The surface that the binder covers on this Penicillium allergen is built from several strands, a short helix and the loops around them, and it mixes aromatic and charged side chains with exposed backbone. The binder is a nanobody, and all three of its complementarity-determining regions (CDRs) meet the target. Nothing here was measured in an experiment: the structures and the effects on binding are all computed predictions.

Target sequence: MHILHFMGALIWFGIGCQGYRPRPCSESAPKWPRQDVFILPRMYLVTNPARFTPPSDRKTHPRNVGLPYGSNIIEVAADQANQYKYVVRFNGPAEGEDWSVVIWNKLGPDGIQSGWPGKACRRFTLAAGQTRFIAFDENSQGGWAAAPGTAIPLDPKGGYASTWGEFDFGSSVNHGWSGFDVSAIQAQNAGLEVQGMQICDVLTHICSAITRDASHVQNAYTWDLADVRGIGGNLAPGPVRLQVALDYAK

Starting nanobody: EVQLVESGGGVVQPGRSLRLSCAASGFTFDYHHMHWVRQAPGKGLEWIGNINDFGRKKYNPSLKSLVTISRDDSTNTLYLQMNSLRAEDTAIYYCARRKDPFFRHFYDDDDFSWGKGTLVTVSS

Residues are numbered sequentially along each chain, not by an antibody scheme. Each design is made from, and compared with, the best one so far, called the reference.

The Arg104His variant, altered in CDR3, looks like a better binder than the starting nanobody in the prediction. Histidine keeps the arginine's contacts with target Ile185, Tyr221 and Ala226. It gives up hydrogen bonds to the target backbone at Ala226 and Gly230, while its own backbone gains one to target Glu166. A compact ring may suit this largely nonpolar patch, although the pose also shifts. This design becomes the reference.

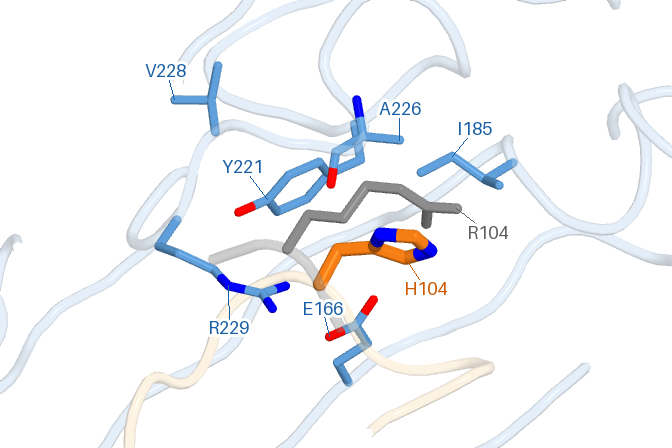
Arg104His near target Glu166, Ile185, Tyr221 and Ala226, with the old side chain in gray, the new one in orange and target residues in blue. In every panel, a dashed line is a polar contact in that particular model; the text goes by what most predictions agree on, which may be fewer bonds.

Predicted binding of the Tyr107Gln variant is essentially unchanged. The CDR3 tyrosine rests against target Arg34 and Arg229. In a shifted pose, glutamine loses the former but stays against the latter, adding a hydrogen bond from its own backbone. The ring appears dispensable, but the mutation is not kept.

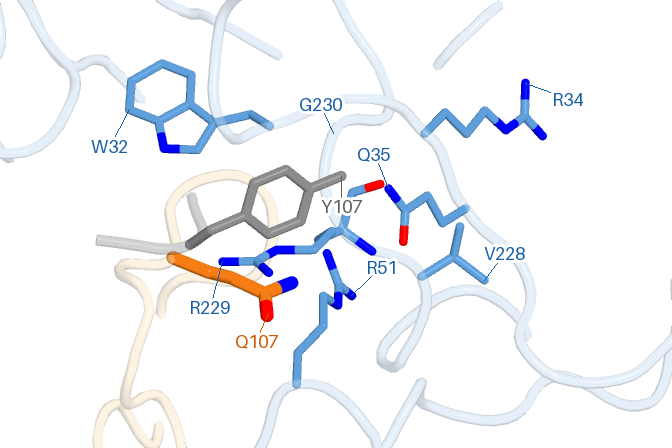
Tyr107Gln with target residues including Arg34 and Arg229.

When Arg98Thr is introduced into the reference, predicted binding declines. In the reference, this CDR3 arginine lies near the like charge of target Arg229, and threonine makes no lasting contact. Removing a repulsion ought to help, so the local contacts do not explain the result. The cost may lie in the altered pose, which takes binder His33 and Asn52 off target Trp223. Arginine stays.

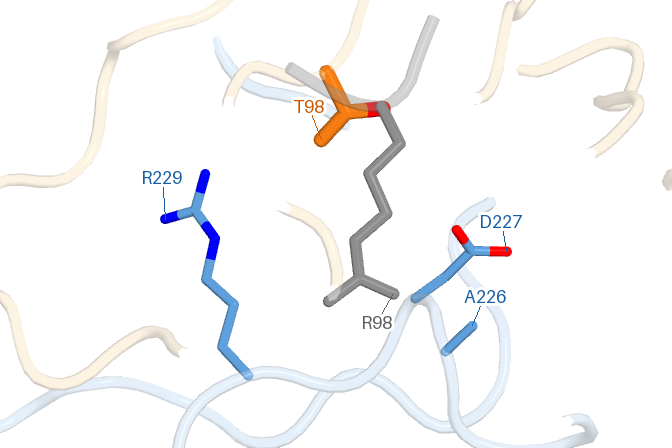
Arg98Thr with target Ala226, Asp227 and Arg229.

With Tyr31Asp, the nanobody is expected to rank below the reference as a binder. The CDR1 tyrosine lies against target Trp116 and Lys157, whereas aspartate only grazes the lysine. An opposite charge seems a poor substitute for a broad ring that can cover nonpolar surface, and the tyrosine is retained.

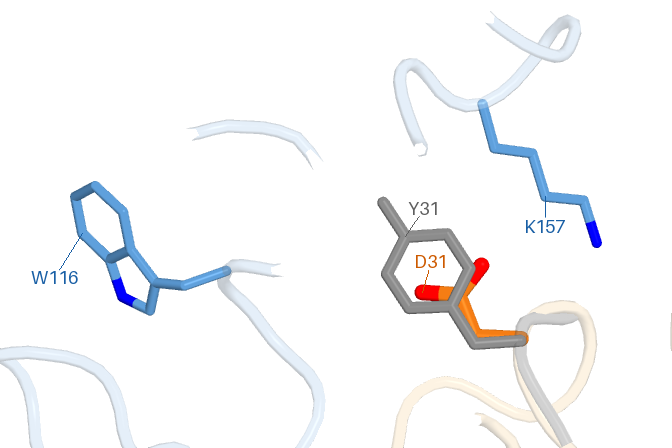
Tyr31Asp with target Trp116 and Lys157.

The Asp110Ile interface is computed to be about as good as that of the reference. In CDR3, the aspartate's contact with target Pro55 gives way to an isoleucine contact with target Arg229, and binder His105 and Phe106 move off target Trp32. Gains and losses may simply cancel, and the reference stands.

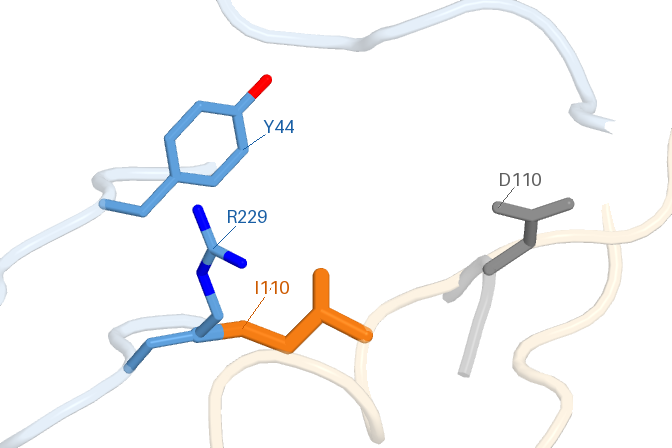
Asp110Ile with target Tyr44 and Arg229, the old binder overlaid on the new pose.

The Pro101His variant looks like a worse binder than the reference in the model. Neither residue holds a steady contact with the target, but the pose changes and binder Phe103 parts from target Gly143. Proline restricts the backbone and may help shape CDR3 for its neighbours. It is left in place.

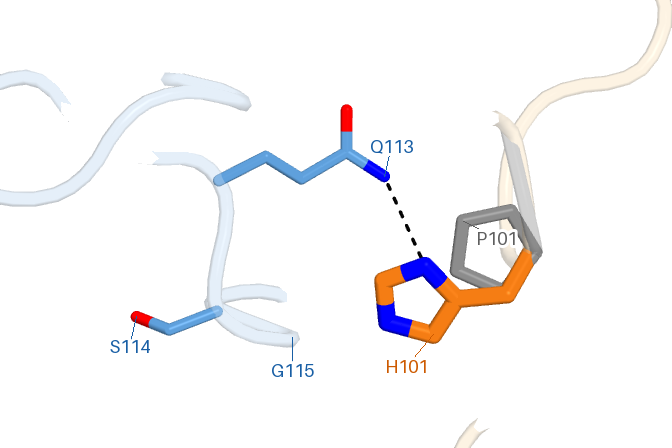
Pro101His with target Gln113, Ser114 and Gly115.

For the design combining Asp30Ser and Asp108Glu, predicted binding is improved. Position 30 in CDR1 hydrogen-bonds to target Lys157 through its backbone, which serine preserves. In CDR3, glutamate keeps the salt bridge to target Arg63 and, being one methylene longer, also reaches target His61. The binder's framework gains contacts too, Leu45 with target Val46 and Tyr94 with target Pro49. Neither mutation can be credited alone, and both pass into the new reference.

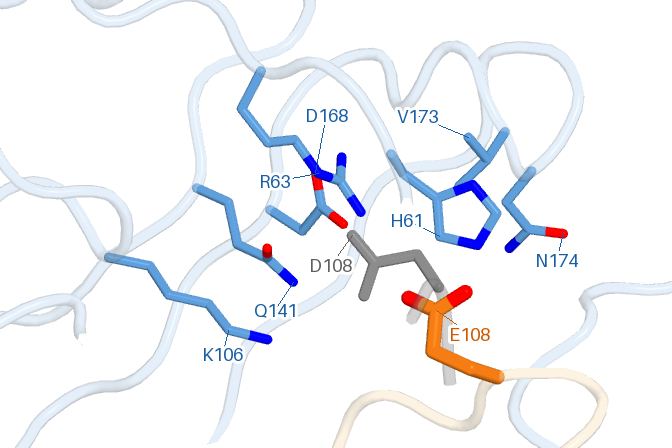
Asp108Glu with target residues including His61 and Arg63.

When Asp53Tyr is introduced into CDR2, modelled binding declines. Aspartate holds target Lys157 by a salt bridge and a backbone hydrogen bond, while tyrosine merely leans on it. The pose shifts and the newly gained framework contacts disappear. Charge pairing probably matters more than bulk here, and the aspartate remains.

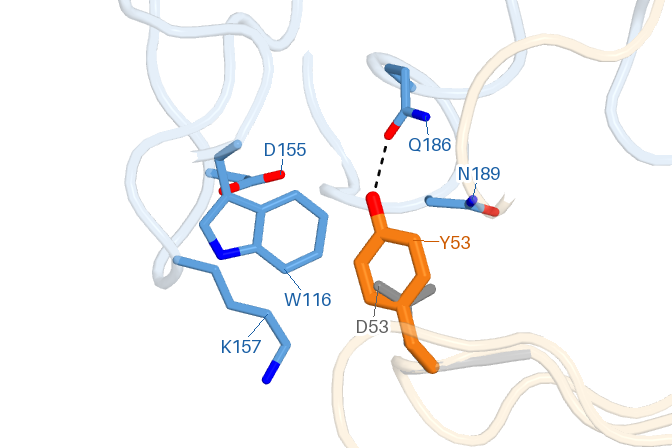
Asp53Tyr with target Asp155, Lys157 and Asn189, the old binder overlaid on the new pose.

With Phe103Thr, the binder is predicted to rank below the reference. This CDR3 phenylalanine lies over target strand residues Gly142 and Gly143, among Trp104, Lys106, Trp164 and Glu166 of the target. Threonine only brushes target Lys106, Gln141 and Glu166. Glycines leave room on a strand surface that a ring can fill and a small side chain presumably cannot. The mutation is dropped.

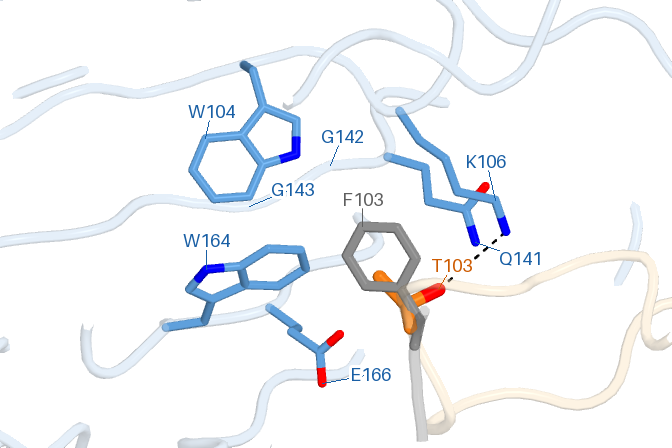
Phe103Thr with target Trp104, Lys106, Gly142, Gly143, Trp164 and Glu166.

The interface with His104Arg and Glu108Asp together is computed to be far worse than that of the reference. Both mutations restore starting residues. Arginine recovers its hydrogen bonds to the target backbone but loses target Glu166 and Ile185, while aspartate makes no salt bridge to target Arg63. Binder Phe103 also slips away from target Trp104 and Gly143. The result agrees with the earlier preference for histidine, but the loss cannot be divided between the mutations. Neither is kept.

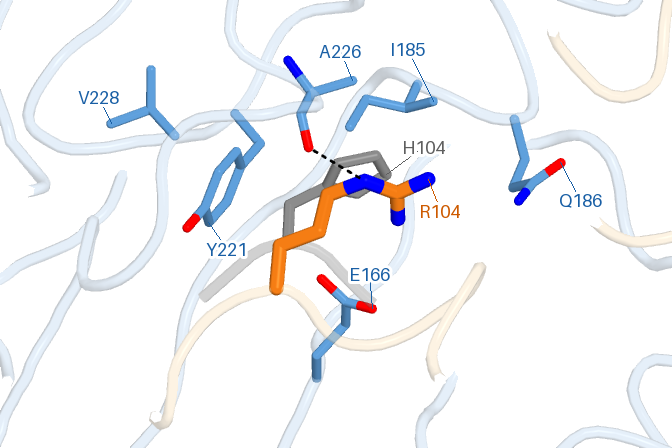
His104Arg with target Glu166, Ile185, Tyr221 and Ala226.

The His33Lys variant is predicted to be a better binder than the reference. The CDR1 histidine touches target Trp223, and lysine trades this for a salbridge-forming position beside target Asp227. Binder Pro101 and Phe102 also gain contact with target Gln113. The new salt bridge, made possible by a long, flexible cation, plausibly outweighs the lost ring contact. Lys33 joins the reference.

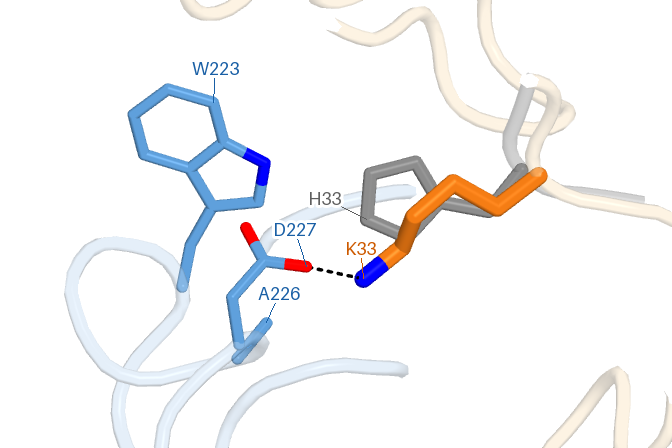
His33Lys with target Trp223, Ala226 and Asp227.

Computed binding of the His105Lys variant is improved. The CDR3 histidine is already well connected, with hydrogen bonds to target Glu166, Asn234 and the backbone of Gly230, Ile231 and Gly233. Lysine keeps these partners but gives up contact with target Trp32 and hydrogen bonds to target Phe180 and Asp181. It lies along target Gly179, Phe180, Asp181, Tyr221 and Ile231, and adds a side-chain hydrogen bond to the backbone of target Gly230. Its ammonium group probably suits a site lined with backbone carbonyls. This design becomes the reference.

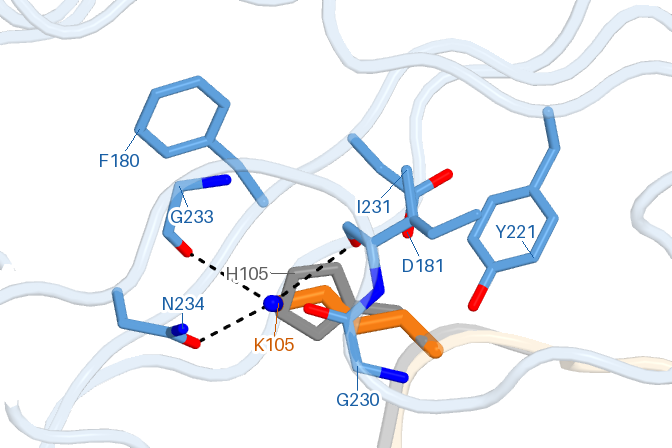
His105Lys with target Asp181, Tyr221, Gly230, Ile231, Gly233 and Asn234.

When Phe103Lys is introduced, predicted binding declines sharply. Lysine forms a salt bridge with target Glu166 and reaches target Tyr221 and Gly230, but it abandons the tryptophans and glycines that surround the ring. As the pose moves, binder Phe102 loses target Trp164 and binder His104 loses target Tyr221. Taken with the threonine design, this suggests that the site needs nonpolar bulk, which a charge pair cannot replace. Phenylalanine stays.

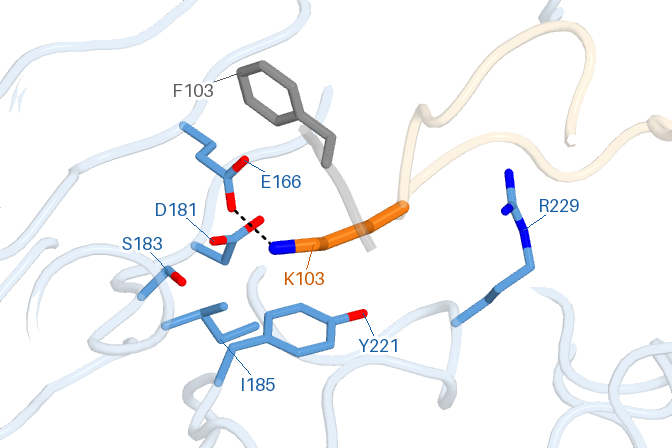
Phe103Lys with target Glu166, Asp181 and Tyr221, the old binder overlaid on the new pose.

With Lys58Arg, the nanobody is expected to rank far below the reference. The CDR2 lysine lies against target Trp223, hydrogen-bonds to the target backbone at Trp223 and Asp224, and pairs with target Asp227. Arginine keeps the links to both aspartates but loses those to the tryptophan, and the pose shifts. Since charge is conserved, the broader guanidinium group may be what fits poorly. The lysine is retained.

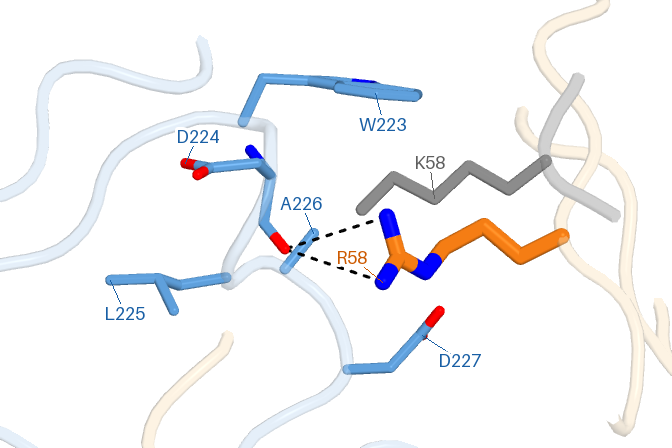
Lys58Arg with target Trp223, Asp224 and Asp227.

The Phe106Tyr interface is predicted to be much poorer than that of the reference. The CDR3 phenylalanine sits on target strand residues Glu166, Phe167, Asp168 and Gly179, whereas tyrosine finds no stable contact. The neighbouring binder Lys105 also loses part of its hydrogen bonding. There may be no room or partner for the added hydroxyl, and the mutation is set aside.

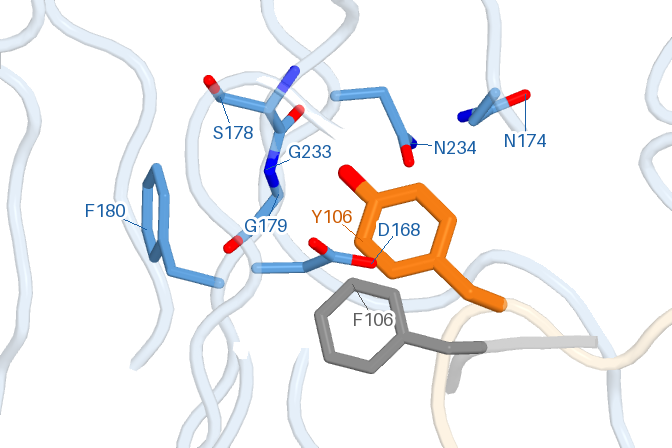
Phe106Tyr with target residues including Asp168, Ser178 and Gly179.

The Asp110Glu variant looks like a worse binder than the reference in the prediction. Aspartate only skims the target loop at Pro55, Ser56 and Arg58. Glutamate instead meets target Arg229, which loses its salt bridge to binder Asp111, and binder Ser30 loses its hydrogen bond to target Lys157. Isoleucine reaches the same arginine without penalty in an earlier background, so these wider losses are the likelier cause. Aspartate is kept.

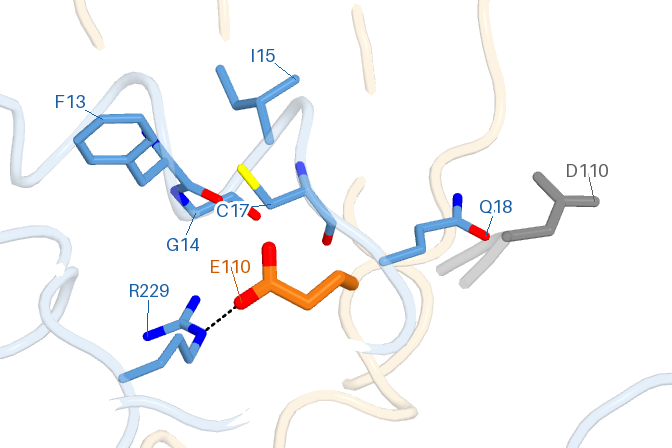
Asp110Glu with target residues including Gln18 and Arg229, the old binder overlaid on the new pose.

Modelled binding of the Arg98Ser variant is impaired. Arginine has only a glancing contact with target Arg229 and serine has no steady one, so direct contacts again explain little. The pose changes, and binder Lys105 loses its links to target Glu166 and, in part, Ile231. As with threonine, a short side chain may support the CDR3 conformation less well. The reference is unchanged.

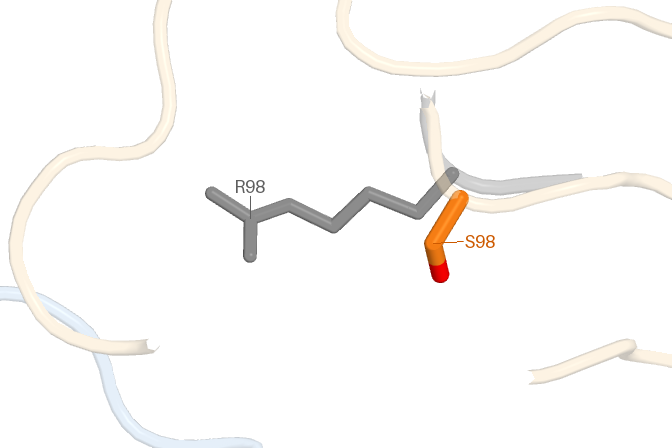
Arg98Ser, with no target residue close enough to be drawn.

The best design overall carries Asp30Ser, His33Lys, Arg104His, His105Lys and Asp108Glu. It is predicted to bind far better than the starting nanobody, and its interface is modelled with confidence.

Final nanobody: EVQLVESGGGVVQPGRSLRLSCAASGFTFSYHKMHWVRQAPGKGLEWIGNINDFGRKKYNPSLKSLVTISRDDSTNTLYLQMNSLRAEDTAIYYCARRKDPFFHKFYEDDDFSWGKGTLVTVSS

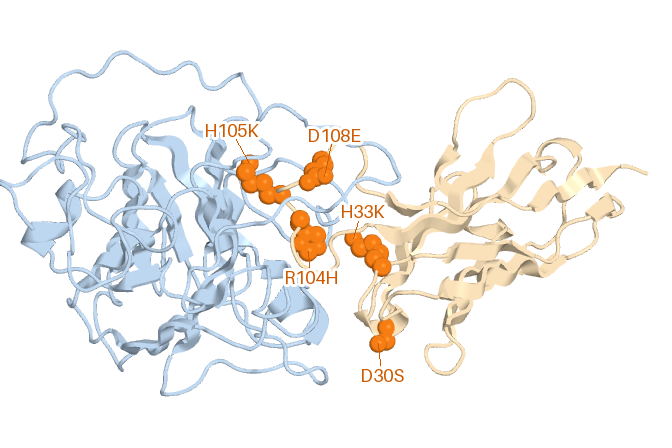
The whole final complex, with the target in pale blue, the binder in pale orange and the side chains that differ from the start as orange spheres.

Against this target, the predictions favor a binder whose interface centres on CDR3 positions 102 to 106. Phenylalanines at 103 and 106 cover the target's strands, with Phe102 making further contacts alongside them. Histidine is preferred to arginine at 104, beside target Ile185 and Tyr221, and lysine to histidine at 105, where the target offers backbone hydrogen bonds.

Around this core, the predictions favor well-placed charges: binder Lys33 and Lys58 for target Asp227, and binder Asp53 for target Lys157, against which binder Tyr31 lays its ring. Binder Ser30 and Glu108 are supported only as a pair. Binder Arg98 and Pro101 seem worth keeping despite little direct contact, while position 107 tolerates glutamine and position 110 tolerates isoleucine, though glutamate there fares worse. The changes to avoid are small or charged replacements for the rings at 31 and 103, and loss of the acid at 53. Even the conservative-looking Lys58Arg and Phe106Tyr carry large predicted costs, which suggests that this surface selects for side-chain shape as well as chemical class.